# Substitutions in a minibinder against TraX

The binder studied here covers a largely helical surface of the conjugal transfer protein TraX from Eubacteriales. Aromatic and aliphatic side chains make up much of this surface, alongside a short stretch of loop and several polar or charged residues.

Target sequence: MKLSSNALKWIAMAAMLTDHIGLVLFEYLYVYKGPLLGYCTLLQTPWENVVGIVGYTMRVVGRISFPLYCFLLTEGFLHTRSWRKYWLRLMAFALISEIPFSLAVFDMWVGSVRNVFFELATGILMLQGFRMAQRYYDLRRNVWMLLVFCAASAAAWLGQMDYGVEGMVLIAVFYFLREHRTARAGAGGLVAFTGSWESCFGSGALSAVFLLLYSGEKGGQGNKYLFYCFYPLHLLVLFLIRRYALGIM

The binder has 66 residues, arranged as two helices joined by a loop.

Starting binder sequence: MSHAKLLLLHIAIGAFYVTMVDLIDSGGASEEDKELTRELLKILLEKIIELMKEMVEDTIKKIESQ

Modelled complex:
Amino acid sequence: MKLSSNALKWIAMAAMLTDHIGLVLFEYLYVYKGPLLGYCTLLQTPWENVVGIVGYTMRVVGRISFPLYCFLLTEGFLHTRSWRKYWLRLMAFALISEIPFSLAVFDMWVGSVRNVFFELATGILMLQGFRMAQRYYDLRRNVWMLLVFCAASAAAWLGQMDYGVEGMVLIAVFYFLREHRTARAGAGGLVAFTGSWESCFGSGALSAVFLLLYSGEKGGQGNKYLFYCFYPLHLLVLFLIRRYALGIM
Amino acid sequence: MSHAKLLLLHIAIGAFYVTMVDLIDSGGASEEDKELTRELLKILLEKIIELMKEMVEDTIKKIESQ
């Protein structure tokens, strides 16, 4: 076991950046021909296939980001002093991130999908519900946990959160299998495999490798606000790059 | 259609893990409650296998249509 919690955060952020460079810059140029302005000349040249291939490859590699974020959320929940403060932080960053997310991903002020912080915040509520249900010793515990899981999944689906029900399943798996490191990694990898199967040949399953290498140690001194601020900032930067990325005719 | 199948698969997987862990951790539950839980696990596992087979079949059909 060689990866600290801090190292896992950097891997998750790097994978997320890779995914979003592929999505916001390369895939956008390939699919939409730069609707921003007709100044994009890359897709009017032999380079069009290279843009598509590079963008797709970055999306394939970046599929590991979301399962790692879900795992880190669950670990944070298990070690937090106050789940309410943790939830409030996630909701605050969800609201801050919505404009950068919508601009970067949809080129709109209000997109059709909510950013990942909404999903992670819903996951915290689900985990707290699971913890409360564990007070029961009979069938009521199973019924209550199923109701909590279904309610959180309905919120993710009906709220049109970025990863839908997949996020709730990943967070639940990482929570319930927290004492079984190999099973936790395998189950999380399976879920990520199913979620990335059609688009990226199941490449999300590769997140399991990093989970198996995870030591449980905090590692070096980390800045938790860097981890939170990274999401809106990198999306805003990528949007600005796309807005000013012009070809020369 | 594939989005509906994926949604059902994720719900079934989530429900399976919640129920399985509950069975393992049910030290105070009656044997009747444990039997109901085992039956639910069986139903969920069968549905998961069915849905995964359908995903593989859909992929094969896509490949064959190339």

All structures and outcomes here come from computational prediction rather than measurement. Each candidate makes one substitution in the parent sequence, the best binder up to that point, and is compared with it. Residues belong to the binder unless identified as the target's.

## 1. D33N

Q: Does D33N improve predicted binding to the target?

A: No, it makes predicted binding far worse. D33, in helix 2, rests against target L139, and with asparagine there the binder cannot be reliably placed. The two side chains are similar in size, so the negative charge may matter, although a contact with leucine does not explain why.

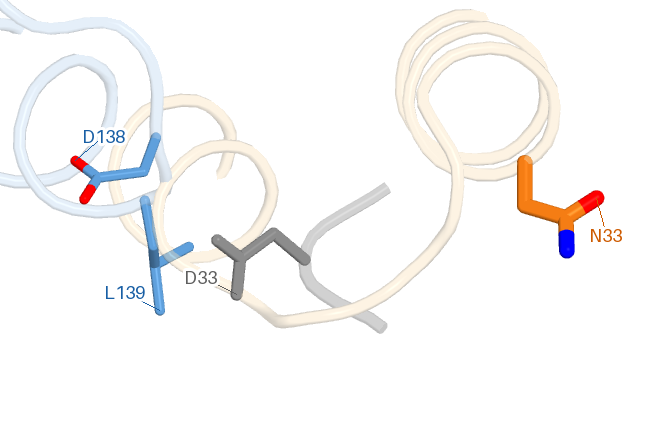
D33N overlaid on the parent's pose near target D138 and L139, with the old side chain gray, the new one orange and target residues blue. Throughout, dashed lines are the polar contacts of just the one model drawn; the text goes by what most predictions agree on, which may be fewer bonds.

## 2. T19A

Q: Does the T19A candidate represent an improvement in modelled binding?

A: No, a regression. T19, in helix 1, hydrogen-bonds to target N142. Alanine has no hydroxyl to offer, and the candidate's position on the target becomes uncertain. This particular parent sequence may depend on that polar link.

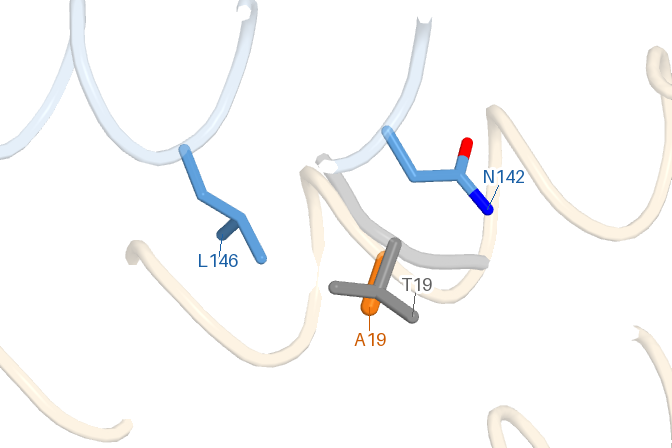
T19A beside target N142 and L146.

## 3. A29G

Q: Weaker or stronger in prediction: the binder with A29G?

A: Much weaker. The backbone of loop residue A29 hydrogen-bonds to the backbone of target Y137, whereas the glycine candidate has no dependable bound arrangement. Glycine could form the same bond, so its extra flexibility is a plausible cause.

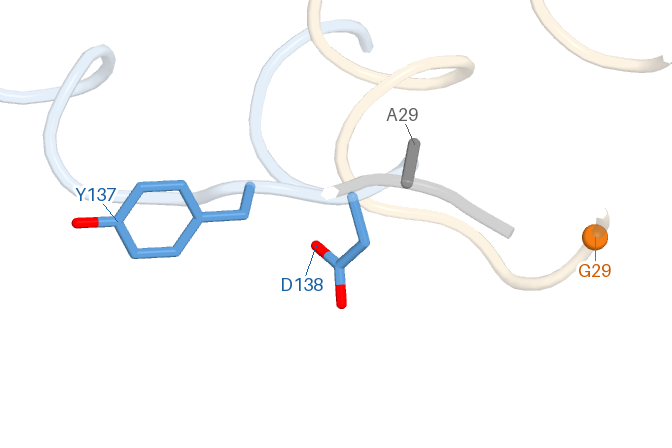
A29G overlaid on the parent's pose near target Y137 and D138.

## 4. I11K

Q: Is I11K expected to improve binding to the target?

A: No, it is expected to make binding far worse. I11, in helix 1, only grazes target F149 and V165, yet lysine leaves the complex without a trustworthy model. Bringing a charge close to these nonpolar side chains probably costs hydration with little in return.

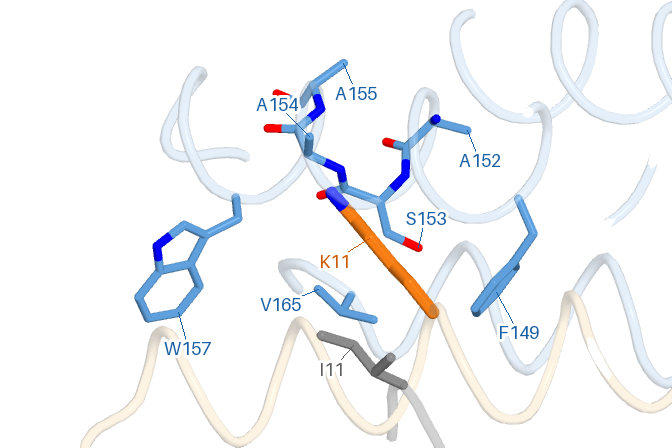
I11K overlaid on the parent's pose, with target residues including F149, S153, W157 and V165.

## 5. H10W

Q: Does the H10W candidate represent a gain in predicted binding?

A: No, a large regression. H10, in helix 1, lies against target V165 and E166 and hydrogen-bonds to target T194. With tryptophan, no clear placement emerges. The larger ring system probably cannot fit the same space while keeping that bond.

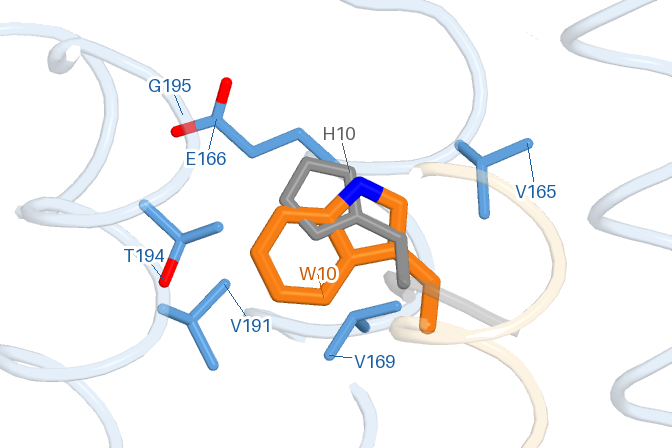
H10W among target V165, E166, V169, V191, T194 and G195.

## 6. L7S

Q: Weaker or stronger, as modelled: the binder with L7S?

A: Stronger. L7, in helix 1, touches target W157 and V165. Serine stays against W157 and adds a hydrogen bond to it, while binder I11 settles onto target V165. A small polar side chain may suit the indole, which has a bonding NH, and let the helix sit more closely. L7S enters the parent sequence.

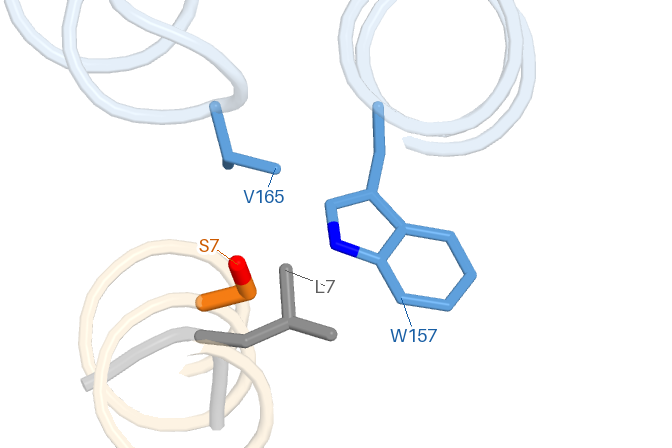
L7S beside target W157 and V165.

## 7. V18H

Q: Does V18H improve computed binding to the target?

A: No, computed binding becomes far worse. V18, in helix 1, nestles among target F130, M145, L146 and F176, while the histidine candidate cannot be positioned with confidence. A flat, polar ring is probably a poor match for this oily pocket.

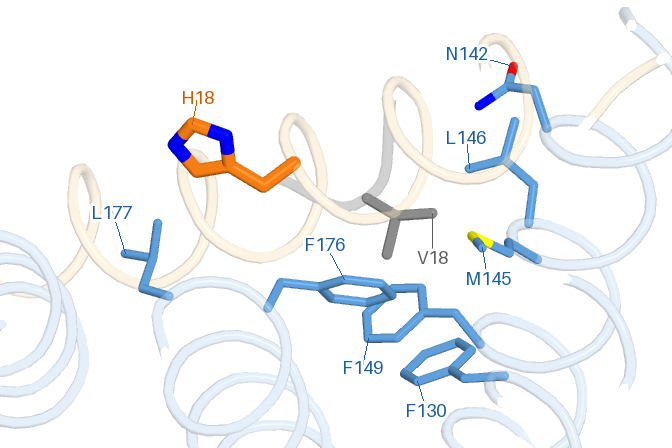
V18H overlaid on the parent's pose, with target residues including F130, M145, L146 and F176.

## 8. M52Q

Q: Is the M52Q candidate an improvement in predicted binding?

A: No, a regression. M52 reaches from helix 2 to target T194, but glutamine keeps no consistent contact with the target. The side chains are similar in length, which suggests that methionine's nonpolar character matters and that the amide prefers water.

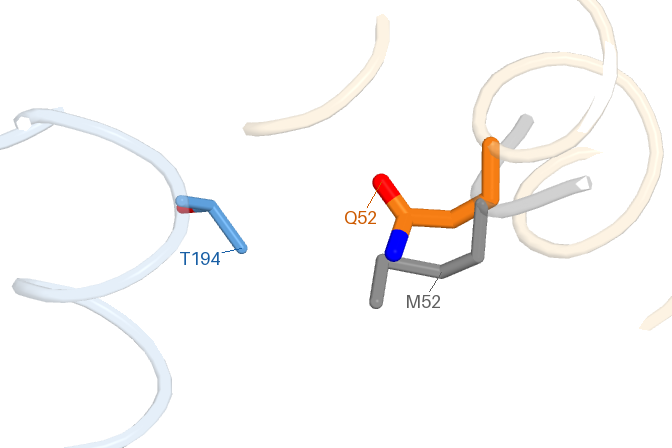
M52Q near target T194.

## 9. L6F

Q: Is the binder with L6F predicted to be weaker or stronger?

A: Weaker. L6, in helix 1, just brushes target T194. Phenylalanine leans on target E198 instead, and the hydrogen bond from the backbone of binder M1 to that glutamate disappears. An aromatic ring beside an acidic group may be poor compensation for the lost bond.

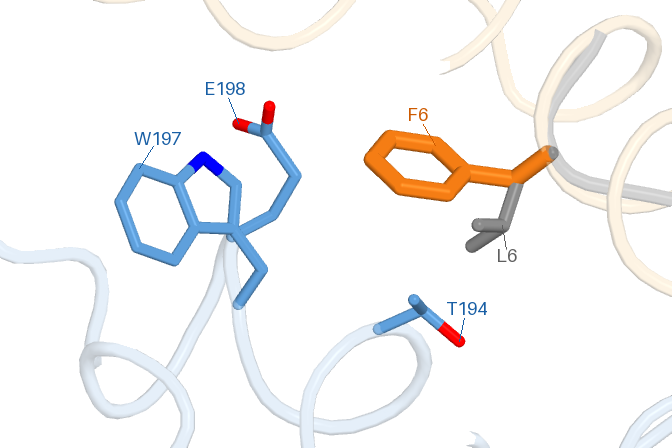
L6F near target T194, W197 and E198.

## 10. V21M

Q: Does V21M improve modelled binding to the target?

A: No, it is roughly neutral. V21, in helix 1, meets target F176, and methionine extends to target L177 as well. Elsewhere, L8 gains contact with target W157 while I13 loses target V169. These shifts may cancel out, and the parent sequence keeps valine.

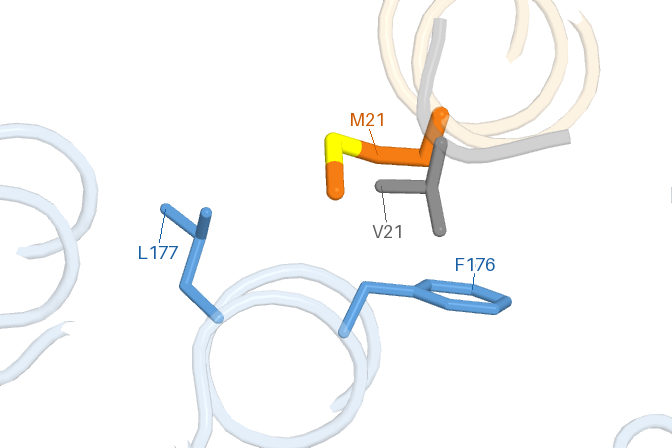
V21M beside target F176 and L177.

## 11. Y17F

Q: Does the Y17F candidate represent an improvement in computed binding?

A: Yes, an improvement. Y17, in helix 1, contacts target V173 and A187, whereas phenylalanine lies against target A172, V173, F176 and L177. Removing the hydroxyl probably suits this nonpolar patch, even though I13 loses contact with target V169 and V18 with target F176. Y17F joins L7S in the parent sequence.

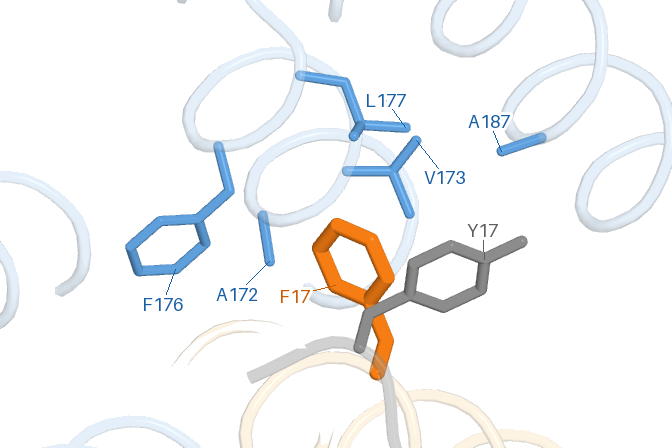
Y17F among target A172, V173, F176, L177 and A187.

## 12. T59G

Q: Weaker or stronger in prediction: the binder with T59G?

A: Neither. T59, in helix 2, both touches and hydrogen-bonds to target W197, which glycine scarcely reaches. The interaction apparently contributes little, perhaps because water can replace the bond. The parent sequence retains threonine.

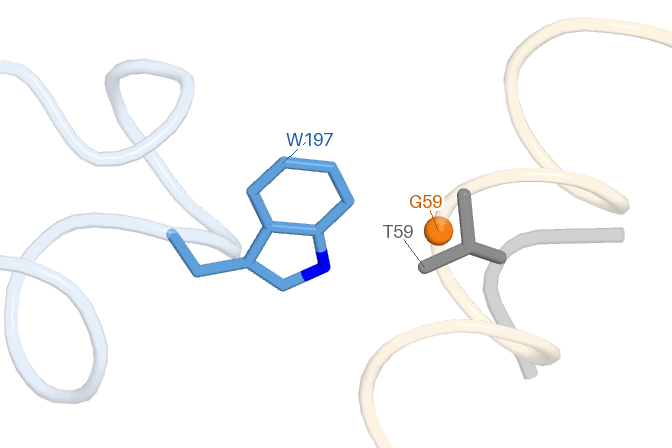
T59G beside target W197.

## 13. A29Q

Q: Is A29Q expected to improve binding to the target?

A: No, expected binding is about the same. In the current parent sequence, loop residue A29 makes only slight contact with target Y137. Glutamine rests on target D138, and D22 gains contact with target M145, with no evident benefit. The loop seems to have room for a longer side chain, but the substitution is not kept.

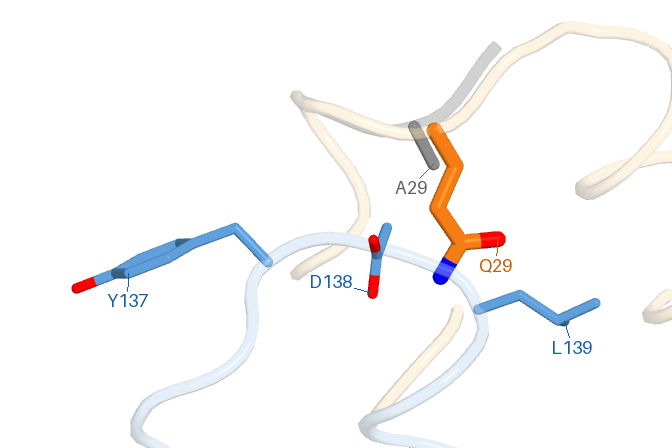
A29Q near target Y137, D138 and L139.

## 14. K62M

Q: Does the K62M candidate represent a gain in modelled binding?

A: No; modelled binding is neither better nor worse. K62, in helix 2, is only just within reach of target E198, and methionine has no lasting target contact. So marginal a charge pairing probably leaves little to lose. Lysine stays.

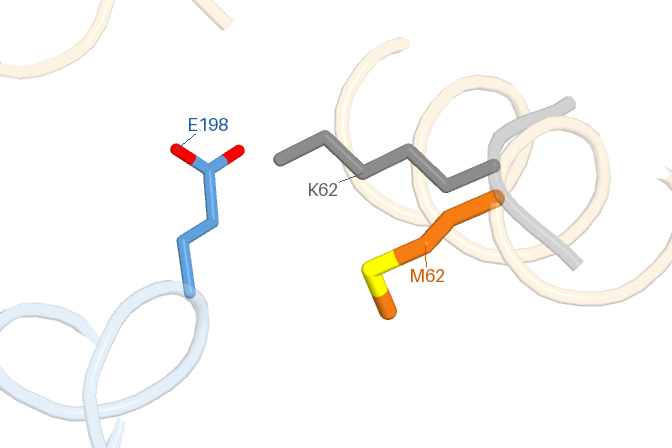
K62M near target E198.

## 15. T19A

Q: Weaker or stronger, as computed: the binder with T19A, now that the parent sequence carries L7S/Y17F?

A: Neither. The hydrogen bond from T19 to target N142 is lost, and alanine only skims target L146. However, binder T37 now bonds to that asparagine, and V18 gains contact with target F149. These replacements, or firmer packing elsewhere, may explain why a substitution that hurt the starting binder is tolerated here. It is not carried forward.

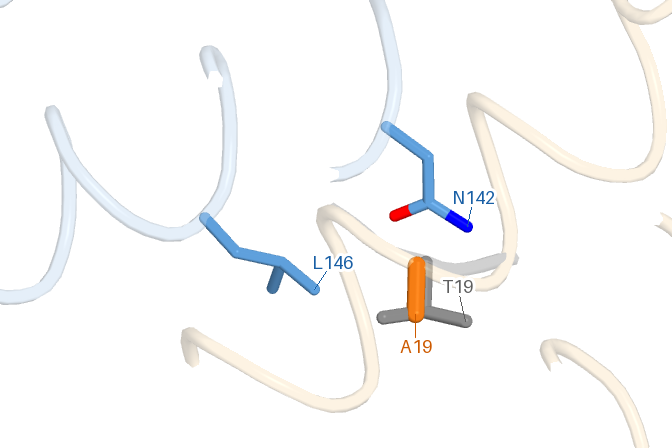
T19A beside target N142 and L146.

## 16. V18I

Q: Does V18I improve predicted binding to the target?

A: Yes. In this parent sequence, V18 sits firmly against only target M145, whereas isoleucine reaches target F130, M145, L146, F149 and F176. The extra carbon probably fills the pocket without the polarity that histidine brings.

Contacts also shift along helix 1. S7 gains target V165, and H10 and I13 gain target V169, while I11 loses target V165 and F17 loses target A172 and F176. V18I is added to the parent sequence.

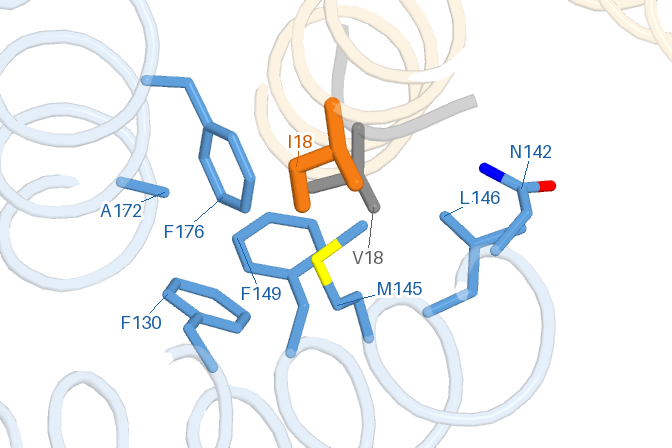
V18I among target residues including F130, M145, L146, F149 and F176.

## 17. D22A

Q: Is the D22A candidate an improvement in computed binding?

A: No, a regression. D22, in helix 1, forms a salt bridge with target R141 and touches target N142 and M145. Alanine keeps only the asparagine contact. Elsewhere, L8 and I11 gain target W157 and I11 gains target V165, while S7, L9 and H10 lose target V165, T194 and V169, respectively. The missing charge pair is the likeliest cause, though this rearrangement may contribute.

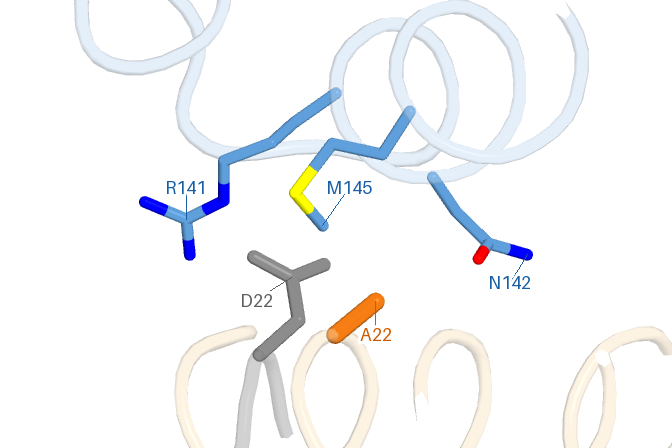
D22A beside target R141, N142 and M145.

## The resulting binder

The best design overall carries L7S/Y17F/V18I. It is predicted to bind far better than the starting binder, and its interface is modelled with confidence.

Final binder sequence: MSHAKLSLLHIAIGAFFITMVDLIDSGGASEEDKELTRELLKILLEKIIELMKEMVEDTIKKIESQ

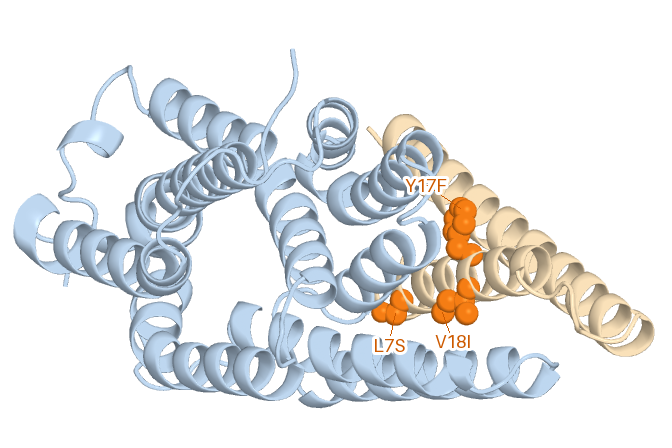
The whole final complex, with the target pale blue, the binder pale orange and the side chains changed by L7S/Y17F/V18I as orange spheres.

## What TraX wants from a binder

Helix 1 carries most of the modelled interface. The predictions favor closely fitting nonpolar side chains along its middle: isoleucine at 18 for the pocket lined by target F130, M145, L146, F149 and F176, phenylalanine at 17 against target V173, L177 and A187, and isoleucine at 11 beside target F149.

They also favor polar side chains with specific partners, namely histidine at 10 for target T194 and aspartate at 22 for target R141. Serine is preferred to leucine at 7, perhaps partly for its small size, since its hydrogen bond to target W157 is not evident in the final complex. On helix 2, aspartate at 33 and methionine at 52 are worth keeping. Positions 21, 59 and 62 tolerate the substitutions tried, while the need for threonine at 19 depends on the rest of the binder.

The predictions disfavor lysine at 11, histidine at 18 and glutamine at 52, all polar replacements for nonpolar residues. They likewise argue against larger aromatic side chains at 6 and 10, glycine in the loop at 29, and removing the negative charge at 22 or 33.